Editing a minibinder against an ECF sigma factor

The target is an RNA polymerase sigma-70 factor of the ECF subfamily, from Nocardioidaceae.

Target sequence: MSTANLSDPDLRRLLVRAATGDVEAFLDFYDATCAVTWRLELCRHGHADRAKDAVTRRYVGAWLHAAAQARSGLSARAWLLSLSPDLMPPLAWDDVARVGA

Starting minibinder, 79 residues: MKKLTEKQKKVYDIGLDYMEKKYPGSKKAIEKRLKKIKNNPQLLKILLYIVLFSAADVLKKLGLLDAIDDVIEFFINNA

Predicted starting complex, target first:
Amino acid sequence: MSTANLSDPDLRRLLVRAATGDVEAFLDFYDATCAVTWRLELCRHGHADRAKDAVTRRYVGAWLHAAAQARSGLSARAWLLSLSPDLMPPLAWDDVARVGA
Amino acid sequence: MKKLTEKQKKVYDIGLDYMEKKYPGSKKAIEKRLKKIKNNPQLLKILLYIVLFSAADVLKKLGLLDAIDDVIEFFINNA
Repeated sequence: MSTANLSDPDLRRLLVRAATGDVEAFLDFYDATCAVTWRLELCRHGHADRAKDAVTRRYVGAWLHAAAQARSGLSARAWLLSLSPDLMPPLAWDDVARVGA
Repeated sequence: MKKLTEKQKKVYDIGLDYMEKKYPGSKKAIEKRLKKIKNNPQLLKILLYIVLFSAADVLKKLGLLDAIDDVIEFFINNA
């Protein structure tokens, strides 16, 4: 299924709405950006299972920090792809609960 | 074919109730979208993590953090 080709202003508006809790806006943002994100993570990790986890962590991080895009000076797409791994929560809660630093 | 356990349903309900309290109307929107994306495991996973990470402090205080992955696996395996 093709995703809408949203302009950068449209993507930024979706992230502004997501920062206020608009889950549907965030999922529209995912739909518009996921193809490139998936290709990047697949290239970085070599195989689908690790790429799926990496994609998941990136979008959870993007949701949690959506307000930061507007302050980044980056386009929405560039911001998404440059998001620091430190802003992406681990998917293993035992590690989160145990690791203090 | 399995149903959510009582613990897993509690985690799910806490996550959705937290979202609804913070963002009125979000519970209905999330549940509607979960039904629409049953064939998209990646998006399903992202949506569920968004919900459950939002309630992480509550779930941690209740000792329920370790059930988050089980809830997510349930939806992915039954999508």

Every structure and effect described here comes from a model that predicts and rates the interface, not from measurement.

What happens with A to T at position 29, where the alanine in the binder's second helix just grazes target E24? Predicted affinity stays about the same. Threonine rests more fully against E24, apparently to little benefit. The starting design remains the parent, the best design so far, from which each variant is made.

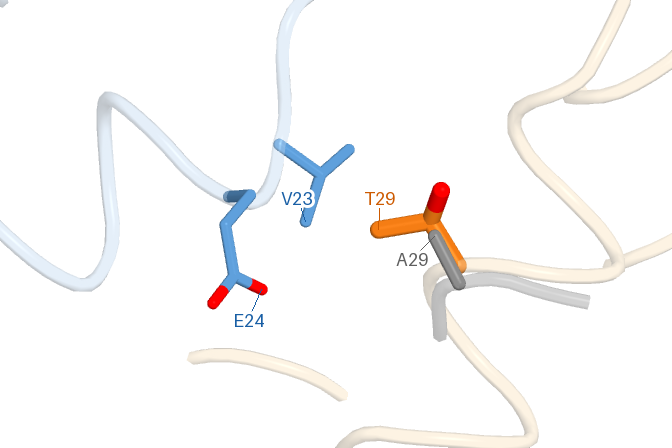
A to T at position 29, with the old side chain in gray, the new one in orange, and target V23 and E24 in blue. The close-ups each come from a single predicted structure, whose polar contacts are dashed; a bond that most other predictions lack is treated as absent in the text.

In the binder's third helix, I46 lies against target Y30, T56 and Y59. How does I to F at position 46 fare? The modelled interaction gets weaker. Phenylalanine keeps Y30 and Y59 and reaches target F26 and L27, but leaves T56. Binder Q42 loses its hydrogen bonds to target T56 and the K52 backbone, and binder L43 comes off L27. The larger ring probably fits only by displacing its neighbours.

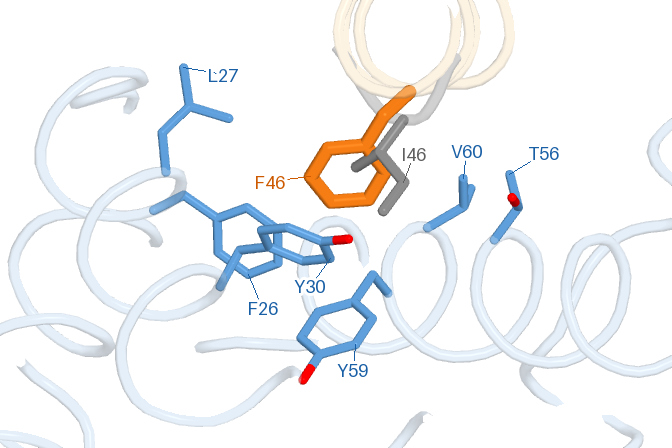
I to F at position 46, among target F26, L27, Y30, T56 and Y59.

Binder F53, further along that helix, touches target P89 and W93. What does adding a hydroxyl do, with F to Y at position 53? Predicted affinity hardly moves. Tyrosine also reaches target L64 and V96, and hydrogen bonds appear from binder Y49 to the target L91 backbone and between binder D69 and target W93. Extra contacts evidently need not make a better design.

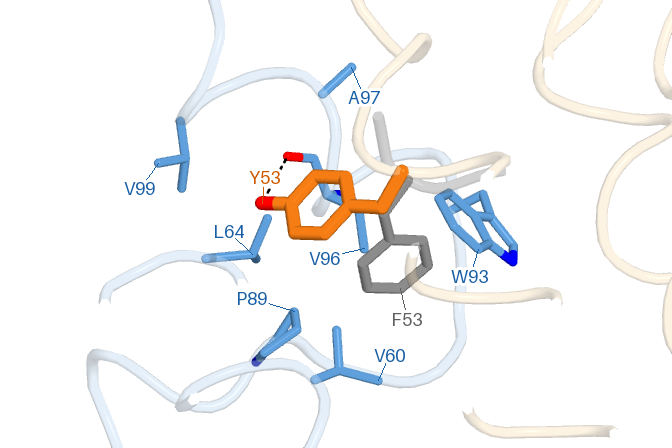
F to Y at position 53, with target L64, P89, W93 and V96.

Does I to L at position 50 matter, given that this third-helix isoleucine sits against target F26 and W63? It does: predicted affinity falls. Leucine touches the same residues, so the contacts do not explain the loss. Isoleucine's branch close to the backbone may suit these rings better.

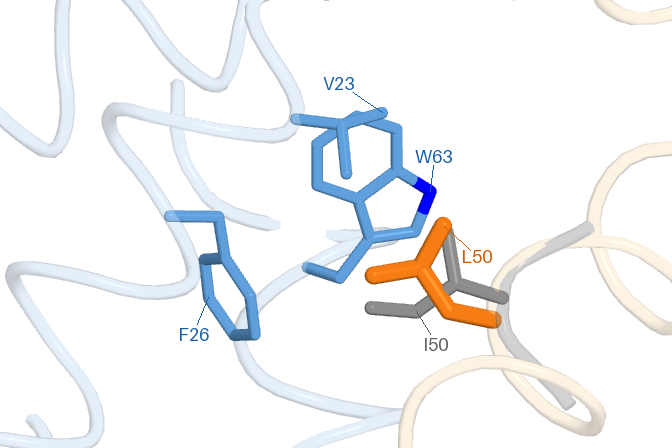
I to L at position 50, beside target F26 and W63.

What about I to N at position 46, which puts an amide where isoleucine meets target Y30, T56 and Y59? The modelled interaction gets much weaker. The binder can no longer be placed reliably, so there are no new contacts to describe. A polar group is probably a poor match for this largely hydrophobic site.

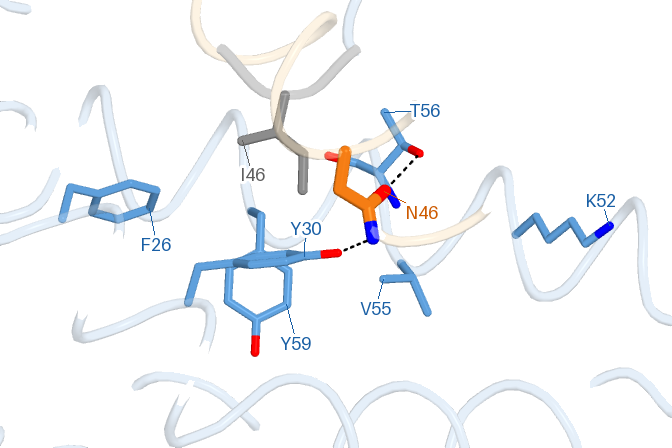
I to N at position 46, with target Y30, T56 and Y59.

Lysine offers a long carbon chain with a charged tip. How does I to K at position 46 do against the same target residues? Predicted affinity falls steeply, and the binder's placement is uncertain. Taking a charge out of water and putting it among aromatic rings is likely to be costly.

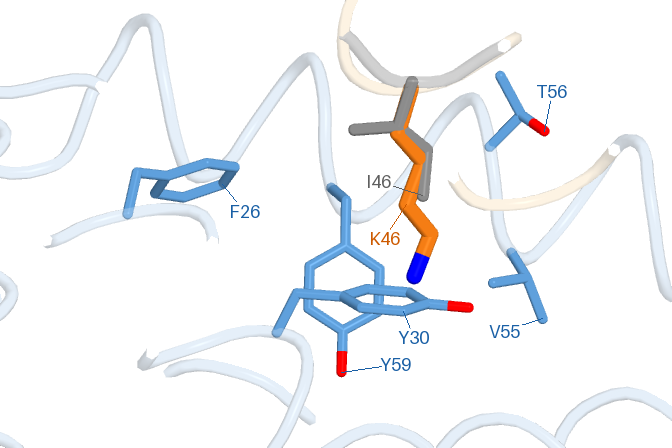
I to K at position 46, with the variant laid onto the parent's pose near target Y30, T56 and Y59.

And I to W at position 46, which offers target Y30, T56 and Y59 a broad aromatic surface? The result is a far weaker modelled interaction, with no dependable arrangement of the complex. Tryptophan is probably too bulky. Taken with phenylalanine, asparagine and lysine, it suggests that this site needs a side chain both nonpolar and compact.

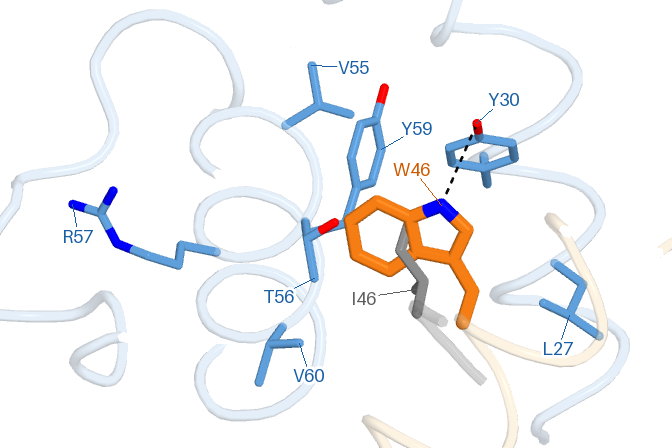
I to W at position 46, among target L27, Y30, T56 and Y59.

Next door in the binder, L47 leans on target L27. What follows from L to M at position 47? Predicted affinity falls, and the starting design is still the parent. Methionine keeps L27 and extends to target V23, but binder L43 loses touch with L27. That loss, or the cost of ordering a more flexible chain, may outweigh the added reach.

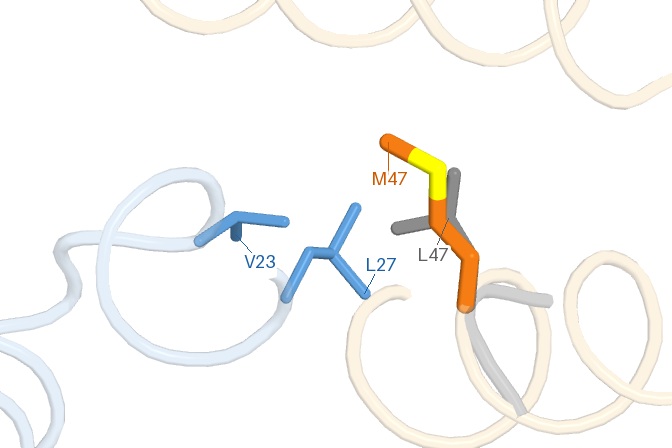
L to M at position 47, beside target V23 and L27.

Binder R33, in the second helix, lies against target L27 and forms a salt bridge with target D31. What does R to N at position 33 do? Predicted affinity rises sharply, and this variant becomes the parent. Asparagine keeps the L27 contact and gives up the bridge, while binder K32 forms one with target E24. Binder Y49 gains a hydrogen bond to the target L91 backbone, as does binder D69 to target W93. Those hydrogen bonds also accompany tyrosine at position 53 without benefit, so they are unlikely to be the whole explanation. The shorter side chain may let the helix settle more comfortably.

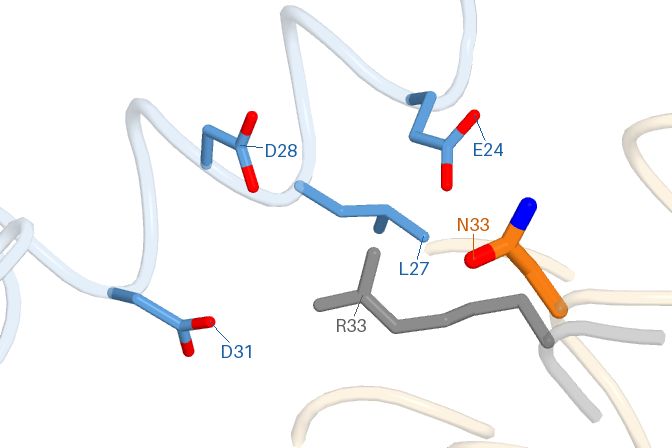
R to N at position 33, with target E24, L27, D28 and D31.

In the binder's third helix, S54 has no consistent contact with the target. What is the effect of S to Y at position 54? The modelled interaction gets much stronger, and the new parent carries both N33 and Y54. Tyrosine hydrogen-bonds to target W63 and lies against target L64, probably spanning a gap that serine cannot. Binder I46 and I50 gain target F26 and V60 respectively, binder Y49 trades target L91 for P89, and binder I30 leaves target V23.

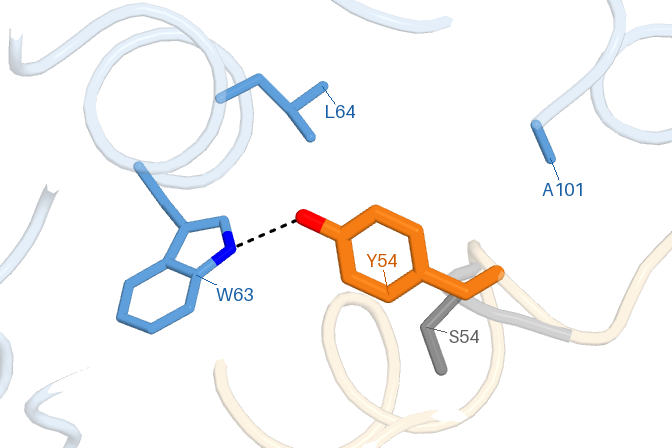
S to Y at position 54, with target W63, L64 and A101.

Binder Y49, in the same helix, now touches target V60, P89, W93 and V96 and hydrogen-bonds to the P90 backbone. How does Y to K at position 49 turn out? Predicted affinity is essentially unchanged, and the parent keeps tyrosine. Lysine touches just target T56 and W93. Its carbon chain may supply enough packing, which suggests that the ring matters less than its many neighbours imply.

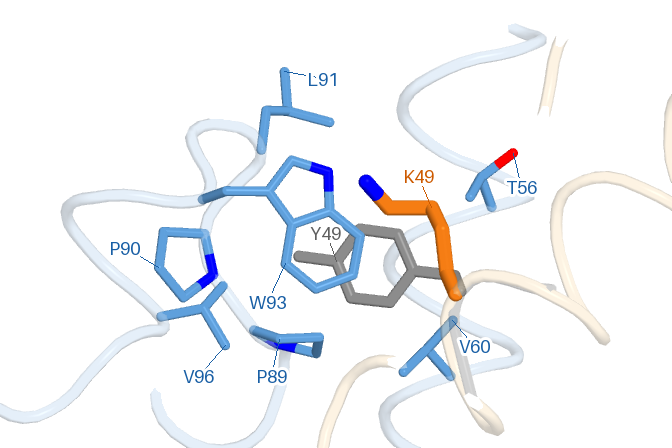
Y to K at position 49, among target T56, V60, P89, P90 and W93.

What comes of D to V at position 57, where the third-helix aspartate only brushes target A97? Predicted affinity falls a long way. Valine finds no lasting partner, and the binder shifts. Its M19 meets target W63 and its A29 and I30 meet target V23, while its Q42 leaves target W38 and its Y49 leaves target P89 and P90. Aspartate may support the parent's orientation indirectly.

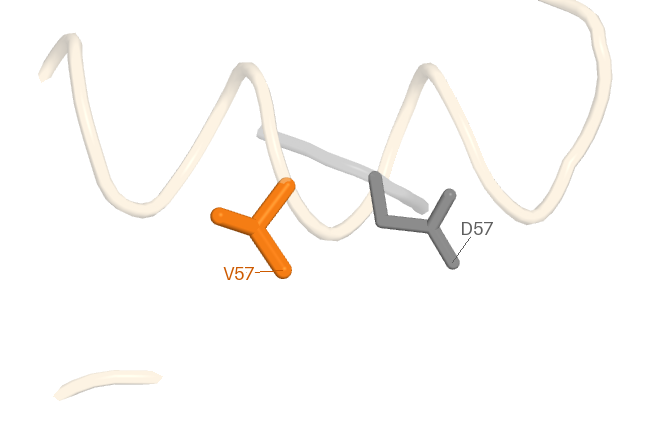
D to V at position 57, with the parent laid onto the variant's pose and no target residue near enough to draw.

Binder K60, also in the third helix, rests on target A97 and carries its positive charge close to target R98. Does K to H at position 60 change anything? The modelled interaction holds about level, so the edit is not kept. Histidine still touches A97 and removes the close pairing of like charges, which was perhaps too well screened by water to matter.

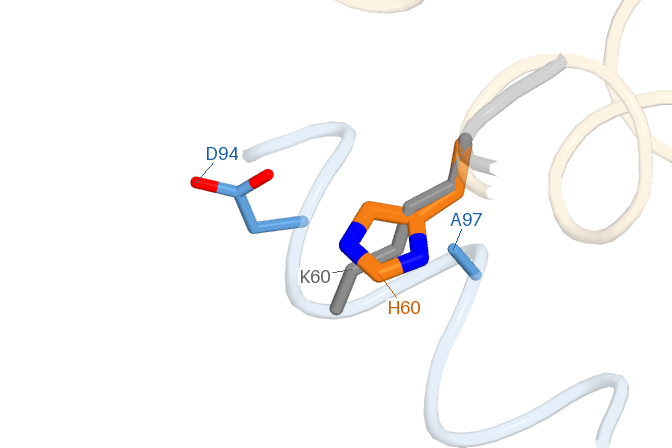
K to H at position 60, near target D94 and A97.

Leucine suits a helix better than valine does. What happens with D to L at position 57, replacing the aspartate that skims target A97? The modelled interaction gets far weaker. Leucine makes no stable contact either, and the binder moves much as it does with valine, with its Y49 losing target V60, P89 and P90. Both results suggest that this position prefers aspartate's charge or polarity, though its direct contacts do not show why.

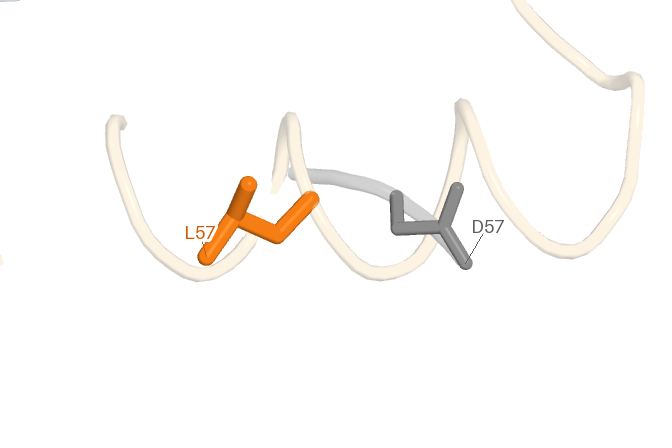
D to L at position 57, with the parent overlaid on the variant's pose and no target residue within drawing range.

In the binder's fourth helix, I72 makes only glancing contact with target W93. Where does I to Y at position 72 lead? Predicted affinity falls sharply. Tyrosine does not settle against the target, and binder Y49 loses target V60, P89 and P90. Binder M19 and I30 pick up target W63 and V23 respectively, and binder K36 forms a salt bridge with target D31. The larger side chain may disturb the binder's own packing and so alter the face it presents.

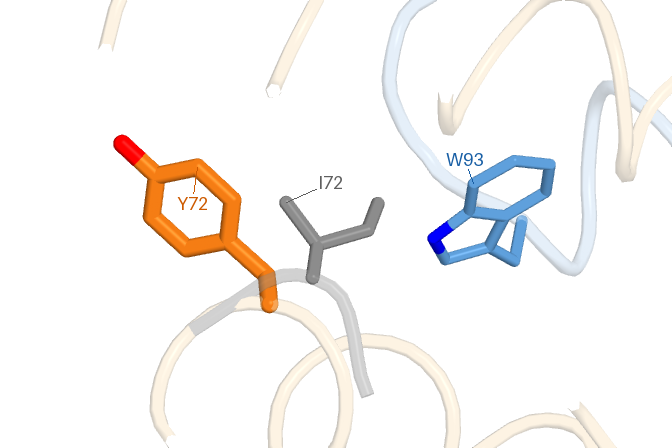
I to Y at position 72, near target W93.

Binder D69, in the same helix, hydrogen-bonds to target W93. What if its charge is removed, with D to N at position 69? There is no appreciable change in predicted affinity, and the parent stays. Asparagine keeps the hydrogen bond, so a neutral acceptor seems sufficient.

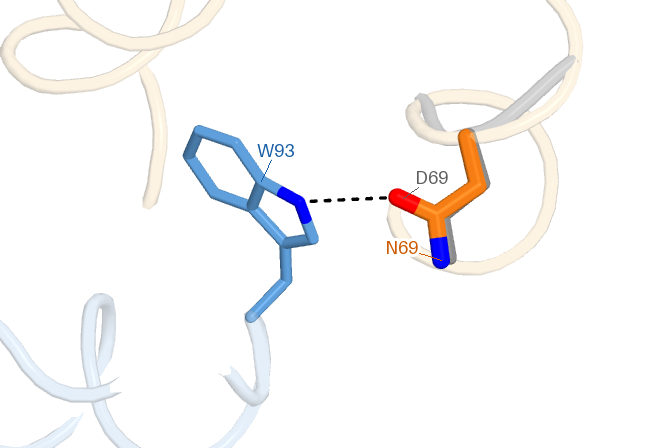
D to N at position 69, beside target W93.

The best design overall combines R to N at position 33 with S to Y at position 54. Its predicted affinity is far above that of the starting design, and its interface is modelled with confidence.

Final sequence: MKKLTEKQKKVYDIGLDYMEKKYPGSKKAIEKNLKKIKNNPQLLKILLYIVLFYAADVLKKLGLLDAIDDVIEFFINNA

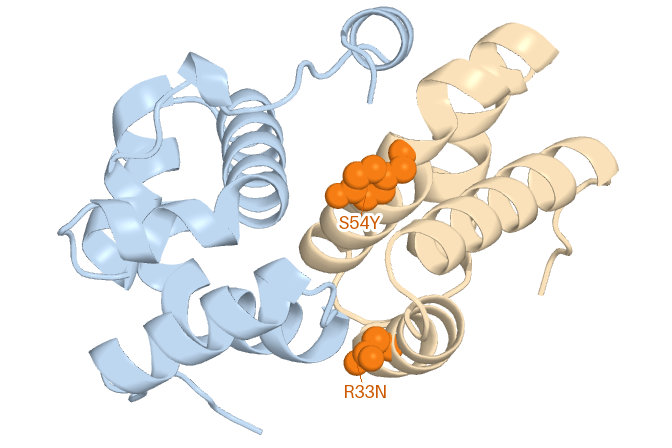
The whole final complex, with the target in pale blue, the binder in pale orange, and the edited side chains N33 and Y54 as orange spheres.

Against this target, the predictions favor a binder whose third helix lays well-fitted side chains along a largely hydrophobic surface. They prefer isoleucine at position 46, against target F26, Y30, T56 and Y59, isoleucine at position 50, against target F26, V60 and W63, and leucine over methionine at position 47. The large predicted gains come from tyrosine at position 54, which offers target W63 and L64 a hydroxyl and a ring, and from the short, neutral asparagine at position 33, beside target L27.

Around this core, binder Q42 hydrogen-bonds to target K52 and T56, and binder K32 and K45 pair with target E24 and D53 respectively. Binder L52, A56, L65 and I68 gather around target W93, whose hydrogen bond can be taken by aspartate or asparagine at position 69. Binder positions 29, 49, 53 and 60 each tolerate the replacement tried.

The predictions argue against polar, charged or aromatic residues at position 46, leucine at position 50, hydrophobic replacements for binder D57, and tyrosine in place of binder I72. Positions 57 and 72 hardly touch the target, so sparse contact is no assurance that a residue is free to change.